The target was bacterial flavodoxin: MKNIAIFYASSTGNTKAIAEQLSKNLDGIKEYNIKLTGCEYMRDYENLILGISTWEDGKMQEDWEKSWEEFSRIDFKNKKVAIFGLGNQKKYKNNFLDAMGKLYKQLIKANAQVIGFTSTIGYEFEKSEAVIENSFVGLALDLENKEDNLKKIEEWTTILKREFK

The starting binder was a nanobody, numbered sequentially along its chain: EVQLVESGGGLVQAGGSLRLSCAASGSISSFYLAGWYRQAPGKQRVVVASITGTDTKAYSNSVKGRFTISRDNAKNTVYLQMNSLKPEDTAVYYCWLLSYNPKYYWGQGTQVTVSS

Computed backbone of the complex, before any changes:
């Protein structure tokens, strides 16, 4: 299997649960909680999955904020990176998944090959920094739509298995 | 360099059908997301259908059950079959593709006009 790991931060456990499901679907790949390990282990993987939740009016989750300087020093050249975001499209309709968009912008600045773009169809948000042209820059998950998350994760991991090195 | 050319638009009466084609100059099996969006005069564009490299299809609520997206890799063509057309479907329709390095490609659009 390819050298793949998941890096996430979670305040309420919802992002952690998504990371666990992704790991299960990818044959138990390693999961790193950034709060506990920081970002250093990202350097060791050719294929990365990064998970981030969006809070309030588009703020990124606090452990990602605390680790941002460390994250920003990593060069992602020759690495493939997929992103998943968790938010609430109805409660924060003008900032849906903005933290995922911020993560994407830094990854591009750091020379990553970002993969795993998904369709915006079926969503009811009004604005999102995670949308470029006609797609999300990663897997878009809604806290209040848990029944659909499992199916979306399954479909996304099928794409990732084909696209990772 | 991939170029996209849309065709198949035109004038049709409500209840009728049209089939849009999007011919690509390169292999579409090398792209992992393709779709159609439309833009009516004075309106924001709306993505109406998408298809992945693994043939997963999605449709907006306004067209679900009436429109079908498909692809033919041998002809490097993406299709949009539009049935039960309504005046509200009147718009310029644009095809788009997203490559693995991710780069967007889109065409010049084809006009669809549905009269009542």
């Amino acid at each position: 299997m390819k050298n793949i790991a998941i890096f996430y931060a979670s305040s309420t456990g919802n992002t952690k649960a998504i990371a666990e499901q992704l790991s299960k679907n990818l044959d138990g790949i390693k999961e790193y909680n950034i709060k506990l390990t920081g970002c250093e282990y990202m350097r060791d993987y050719e294929n990365l999955i990064l998970g981030i939740s969006t809070w309030e009016d588009g703020k990124m989750q606090e452990d990602w904020e605390k680790s941002w300087e460390e994250f920003s020093r990593i060069d992602f050249k020759n690495k493939k990176v997929a992103i998943f975001g968790l938010g609430n499209q109805k409660k924060y309709k003008n900032n849906f998944l903005d933290a995922m968009g911020k993560l994407y912008k830094q990854l591009i600045k750091a020379n990553a090959q970002v993969i795993g773009f998904t369709s915006t169809i079926g969503y009811e948000f009004e604005k999102s920094e995670a949308v470029i042209e006609n797609s999300f820059v990663g897997l878009a998950l809604d806290l209040e739509n848990k029944e659909d998350n499992l199916k979306k994760i399954e479909e996304w991991t099928t794409i990732l298995k084909r696209e990772f090195k | 360099e991939v170029q996209l050319v849309e065709s198949g638009g035109g004038l049709v009466q409500a209840g009728g059908s049209l089939r849009l084609s999007c011919a690509a100059s390169g292999s579409i099996s090398s792209f992992y997301l393709a779709g159609w969006y439309r833009q009516a005069p004075g309106k924001q564009r709306v993505v109406v259908a998408s298809i992945t490299g693994t043939d997963t299809k999605a449709y907006s609520n306004s067209v679900k059950g009436r429109f079908t997206i498909s692809r033919d890799n041998a002809k490097n063509t993406v299709y949009l079959q539009m049935n039960s057309l309504k005046p509200e479907d009147t718009a310029v329709y644009y095809c788009w593709l997203l490559s693995y390095n991710p780069k967007y490609y889109w065409g010049q659009g084809t006009q669809v006009t549905v009269s009542s």

Nothing was measured in a lab; every structure and outcome here came from a prediction model.

The first step, Y32Q, was predicted to improve binding greatly. In the binder's CDR1, Y32 had rested against target F117. Glutamine kept that contact and added hydrogen bonds to the backbone of target G116 and F117, while binder T52 and T54 settled against the helix carrying I159. A flexible amide probably suited the loop's exposed backbone better than a bulky ring did. This design became the parent sequence.

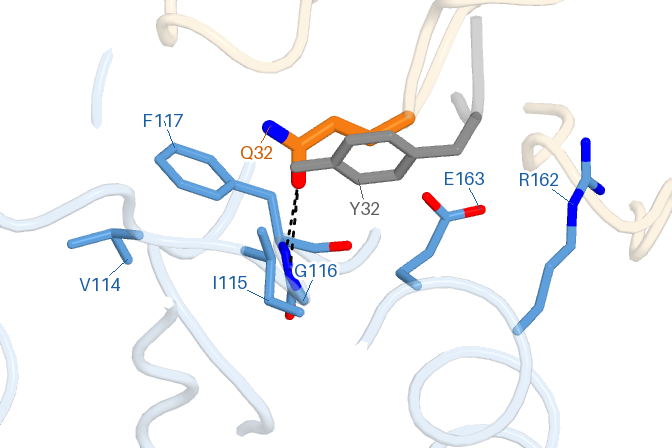
Y32Q beside target G116 and F117, with the old side chain gray, the new one orange and target residues blue. In every panel, a dashed line is a polar contact in that particular model; only those that persist from model to model count as bonds in the text.

G53Y+T54G+Y100F ranked lower than the parent sequence. In CDR2, Y53 leaned on target R162 but lost glycine's backbone hydrogen bond to it, and G54 gave up threonine's contacts with I159 and R162. In CDR3, F100 lacked the hydroxyl that had bonded to target E163. Any of these losses could have mattered.

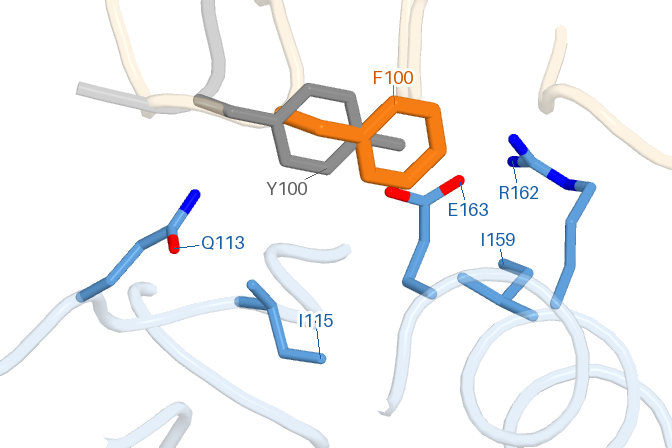
Y100F near target Q113, I115 and E163.

G53E+T56V+A58T left the ranking about level, so the parent sequence stayed. E53 formed a salt bridge with target R162 but also approached the negative E163, so attraction and repulsion may have cancelled. V56 and T58 kept their predecessors' contacts with target E155 and I121.

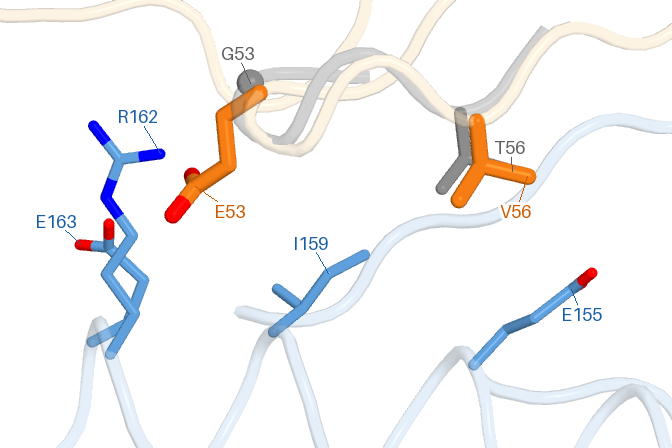
G53E and T56V near target E155, R162 and E163.

With P102T+K103R+Y104F, all in CDR3, the nanobody was much less likely to bind, by the model. Position 102 moved from target F117 to I108, and neither residue at 103 made steady contact. Binder F104 still lay against target I132 and E133 but lost tyrosine's hydrogen bonds to I132 and S135. Binder Y100 and W106 also lost contacts, suggesting a wider disturbance of the loop.

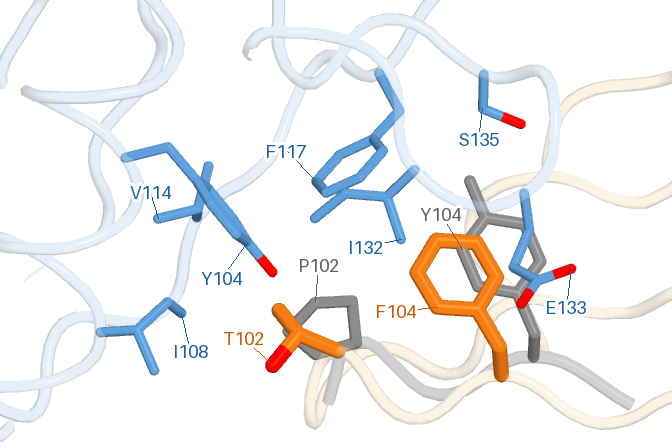
Y104F and P102T near target I108, F117, I132 and S135.

S50I+G53D+Y104Q was expected to be a far weaker binder. The model could not place it reliably, so there were no new contacts to read. Removing the hydroxyl that bonded binder S50 to target S119, or the ring that covered target I132 and E133, could each have been costly.

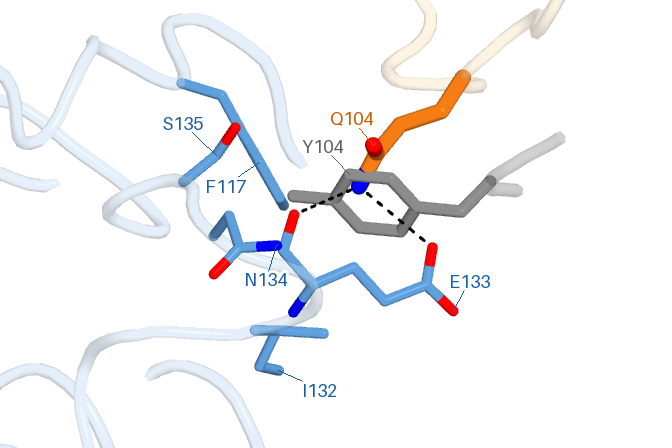
Y104Q near target I132, E133 and S135.

Y59E made no appreciable difference to predicted binding and was not kept. Tyrosine and glutamate both only grazed target I121, so this CDR2 position probably lay too far out for the charge to matter.

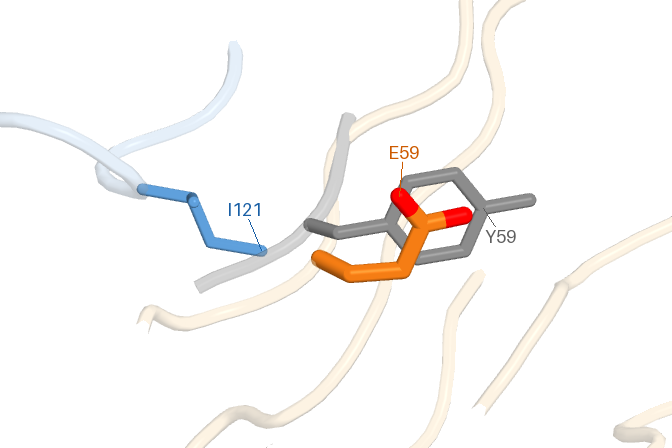
Y59E beside target I121.

The next step, Q32W+G53W+L98V, was predicted to impair binding. W32 reached target I115, I159 and E163 but forfeited glutamine's hydrogen bonds to the loop backbone. W53 lay along the target helix, while binder T52 and T54 lost their hold on it. V98 touched target F117 as leucine had. The large rings seemed to displace better interactions than they supplied.

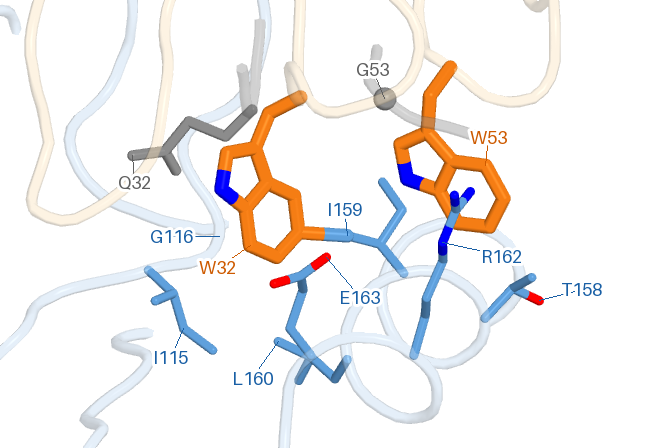
Q32W and G53W near target I115, G116, I159 and R162.

G53S+L98V+Y104F ranked far higher and became the parent sequence. S53 preserved the backbone hydrogen bond to target R162, and V98 stayed against F117. Binder F104 lost tyrosine's hydrogen bonds but now touched target F117 as well as I132 and E133. Binder Q32 shifted from the F117 ring toward I115, adding a bond to the V114 backbone, and framework Y37 met target N134. Smaller side chains at 98 and 104 may have allowed a closer fit. Both replacements had appeared in lower-ranked designs, so their effects could not be judged apart from their companions.

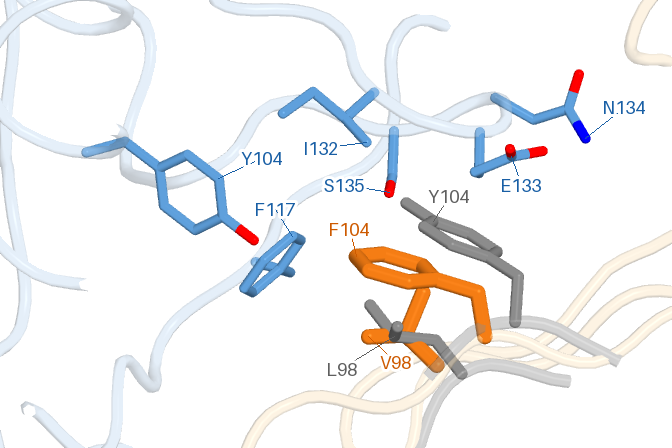
Y104F and L98V near target F117, I132 and E133.

By the model, T52R+Y59L+P102R was far less likely to bind. R52 kept contact with target I159 and bonded to the F117 backbone, while L59 remained peripheral. Binder P102 had nestled against the target's aromatic Y104 and F117; arginine left both for I108, V114 and the A112 backbone. A long, charged side chain was plausibly a poor substitute in this hydrophobic patch.

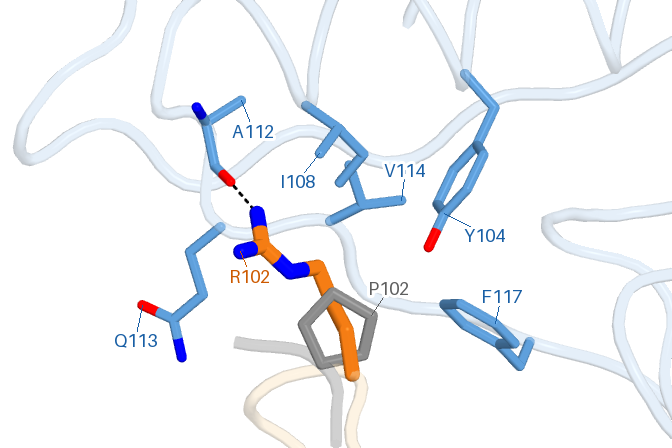
P102R near target Y104, I108, A112 and F117.

Predicted binding fell sharply with S53Y+Y59F+P102E. Y53 again gave up the backbone hydrogen bond to target R162, and F59 hardly reached the target. E102 bonded to the V114 backbone but put a charge among target I108, V114 and F117. As in the previous step, a charged residue had replaced the proline and binder T54 had slipped off I159, so the cause remained uncertain.

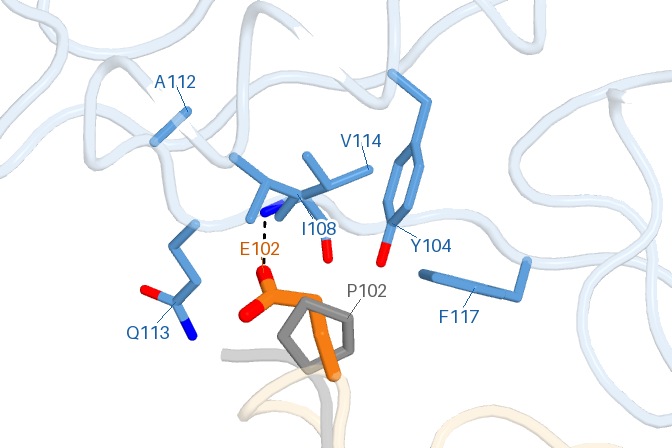
P102E near target I108, V114 and F117.

T54I+Y100L+P102T ranked alongside the parent sequence and was set aside. I54 extended threonine's contact with target I159 to T158 and R162. L100 lost target I115 and the hydrogen bond to E163, though its backbone bonded to Q113. T102 kept both aromatic neighbours and bonded to the target V114 backbone. Proline was therefore not indispensable, although gains and losses may have offset each other.

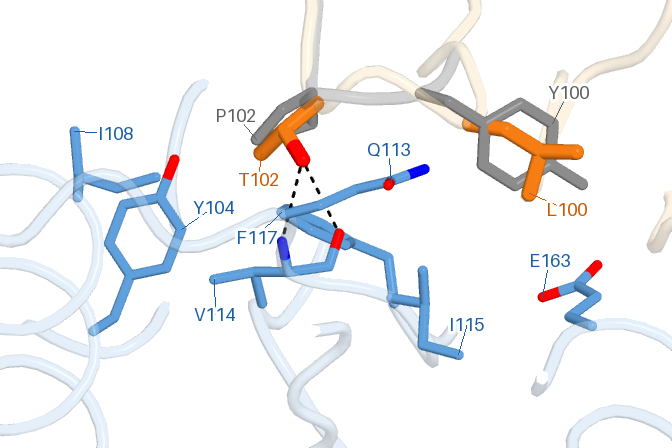
P102T and Y100L near target Y104, V114, F117 and E163.

For S50D+T52R+S53D, predicted binding was likewise little changed, and the parent sequence stood. D50 kept the hydrogen bond to target S119, and D53 paired with R162 at the price of lying near E163. R52 made the same contacts as in T52R+Y59L+P102R, which pointed to P102R as the likelier cause of that earlier drop.

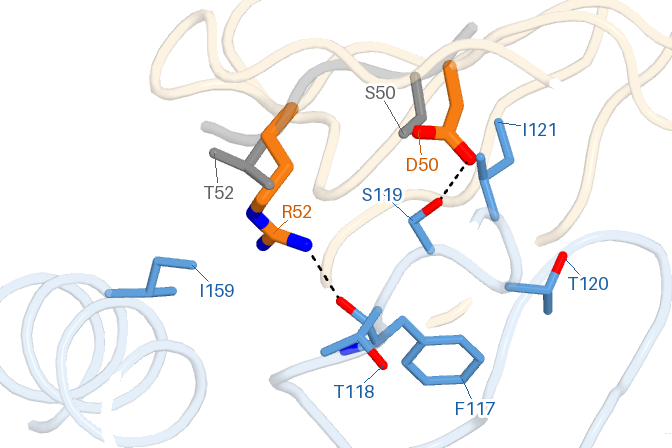
S50D and T52R near target F117, S119 and I159.

S50Y+T56A+Y59P was expected to be a weaker binder. Y50 covered target S119 and I121 without serine's hydrogen bond, and binder S60 took over from A58 against I121. A56 touched target E155, while P59 stayed marginal. The results at binder position 50 were consistent with a need for a small polar group, though proline could also have strained the backbone here.

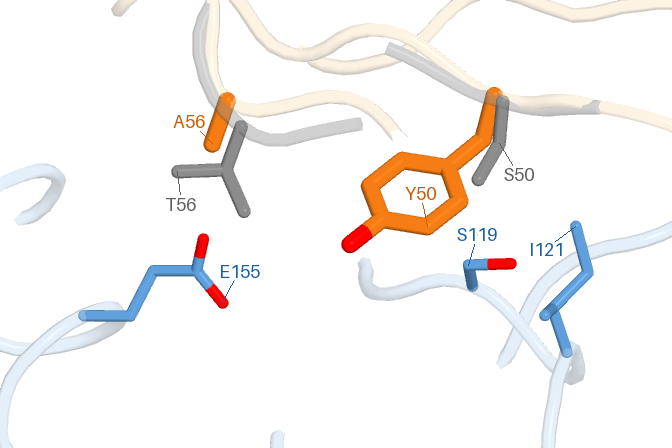
S50Y and T56A near target S119, I121 and E155.

The model expected S29A+T54I+Y100M to be a stronger binder, and it became the parent sequence. Position 29 in CDR1 had no stable contact before or after. I54 again spread across target T158, I159 and R162. M100 lost tyrosine's hydrogen bond to target E163 and gained a backbone bond to Q113, but unlike leucine it stayed against I115. Its longer, flexible chain may have preserved that contact while isoleucine added hydrophobic surface against the helix.

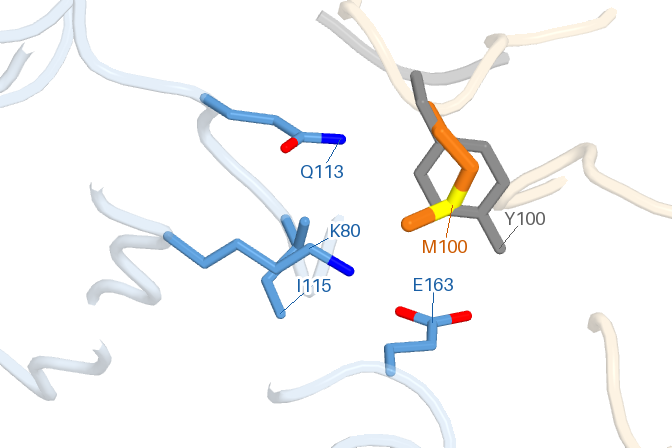
Y100M near target Q113, I115 and E163.

M100E+N101T+P102T ranked below this parent sequence. E100 kept the backbone bond to target Q113 but lost the contact with I115 and brought a negative charge close to E163, a plausible source of repulsion. Position 101 only skimmed the target either way. T102 bonded to the target V114 backbone but no longer reached I108.

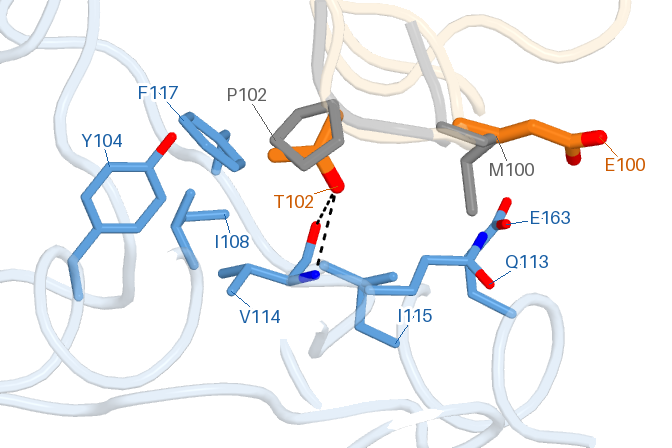
P102T and M100E near target V114, I115, F117 and E163.

F31I had little effect on the ranking and was not carried forward. Neither side chain at this CDR1 position held the target steadily. Elsewhere, binder L33 gained a contact with target F117 and V47 lost one with N134.

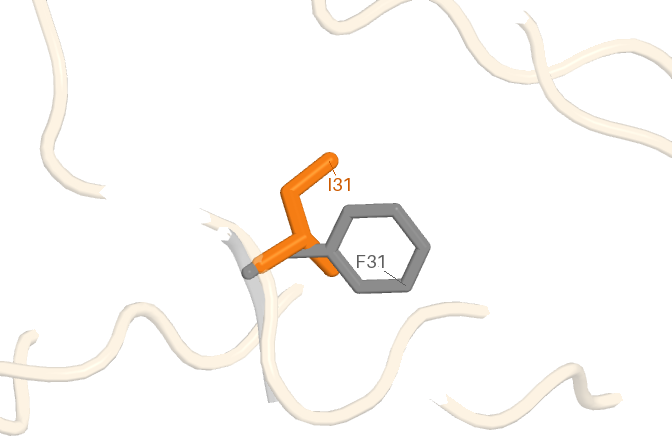
F31I, with no target residue close enough to be drawn.

F31I+T52N+M100Q was about as likely to bind as the parent sequence, by the model, and did not replace it. I31 again stayed clear of the target, and N52 loosened the contact with I159. Q100 exchanged methionine's nonpolar contacts for a hydrogen bond to target E163, suggesting that a neutral amide was acceptable where a negative charge had seemed unfavorable.

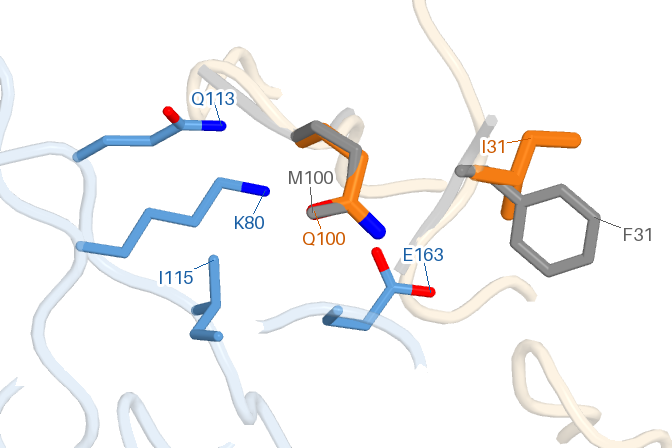
M100Q and F31I, with target Q113, I115 and E163.

T52N+K57T+F104H also left predicted binding essentially unchanged. N52 stayed against target I159, and position 57 made no lasting contact with either side chain. Binder H104 reproduced phenylalanine's contacts with target F117, I132 and E133, so a flat ring may have mattered more than its exact polarity.

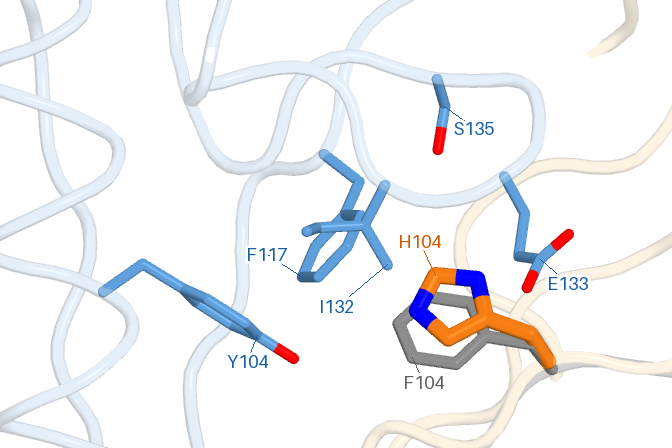
F104H near target F117, I132 and E133.

The best design overall carried S29A+Y32Q+G53S+T54I+L98V+Y100M+Y104F and ranked far above the start, with a confidently predicted interface: EVQLVESGGGLVQAGGSLRLSCAASGSIASFQLAGWYRQAPGKQRVVVASITSIDTKAYSNSVKGRFTISRDNAKNTVYLQMNSLKPEDTAVYYCWLVSMNPKFYWGQGTQVTVSS

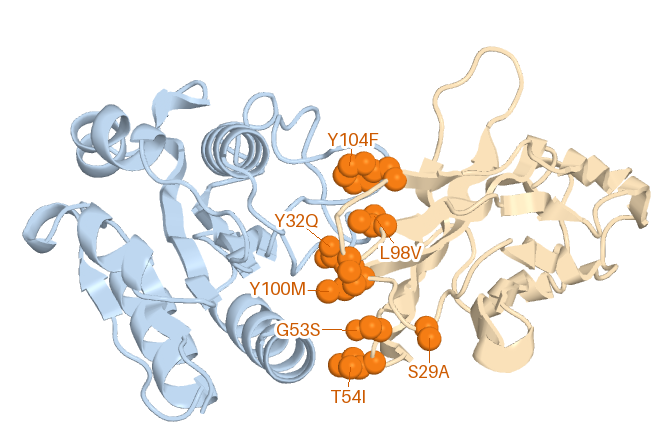
The final complex, with the target pale blue, the binder pale orange and the side chains that differ from the start as orange spheres.

For this target, the predictions favored a binder that hydrogen-bonded to the V114–F117 backbone and surrounded F117 with snug, mostly nonpolar side chains. Glutamine at binder position 32 supplied those bonds and was the only improvement isolated in a single replacement. Around target F117, the favored combination was valine at 98, a compact uncharged residue such as proline at 102, and a ring at 104 that also reached I132 and E133.

Along the target helix, the model preferred a small residue at binder position 53 to keep the backbone bond to R162, isoleucine at 54 against I159, and a long neutral side chain at 100 beside I115 and E163. Position 50 suited a small polar partner for target S119. Binder Y37, R45, V47, W96 and W106, never varied, held the E133–S135 loop, while positions 31, 57 and 59 seemed to contribute little.

The features to avoid, inferred mostly from combined replacements, were bulky rings at binder positions 32, 50 and 53, either charge at 102, a negative charge at 100, and loss of the ring at 104.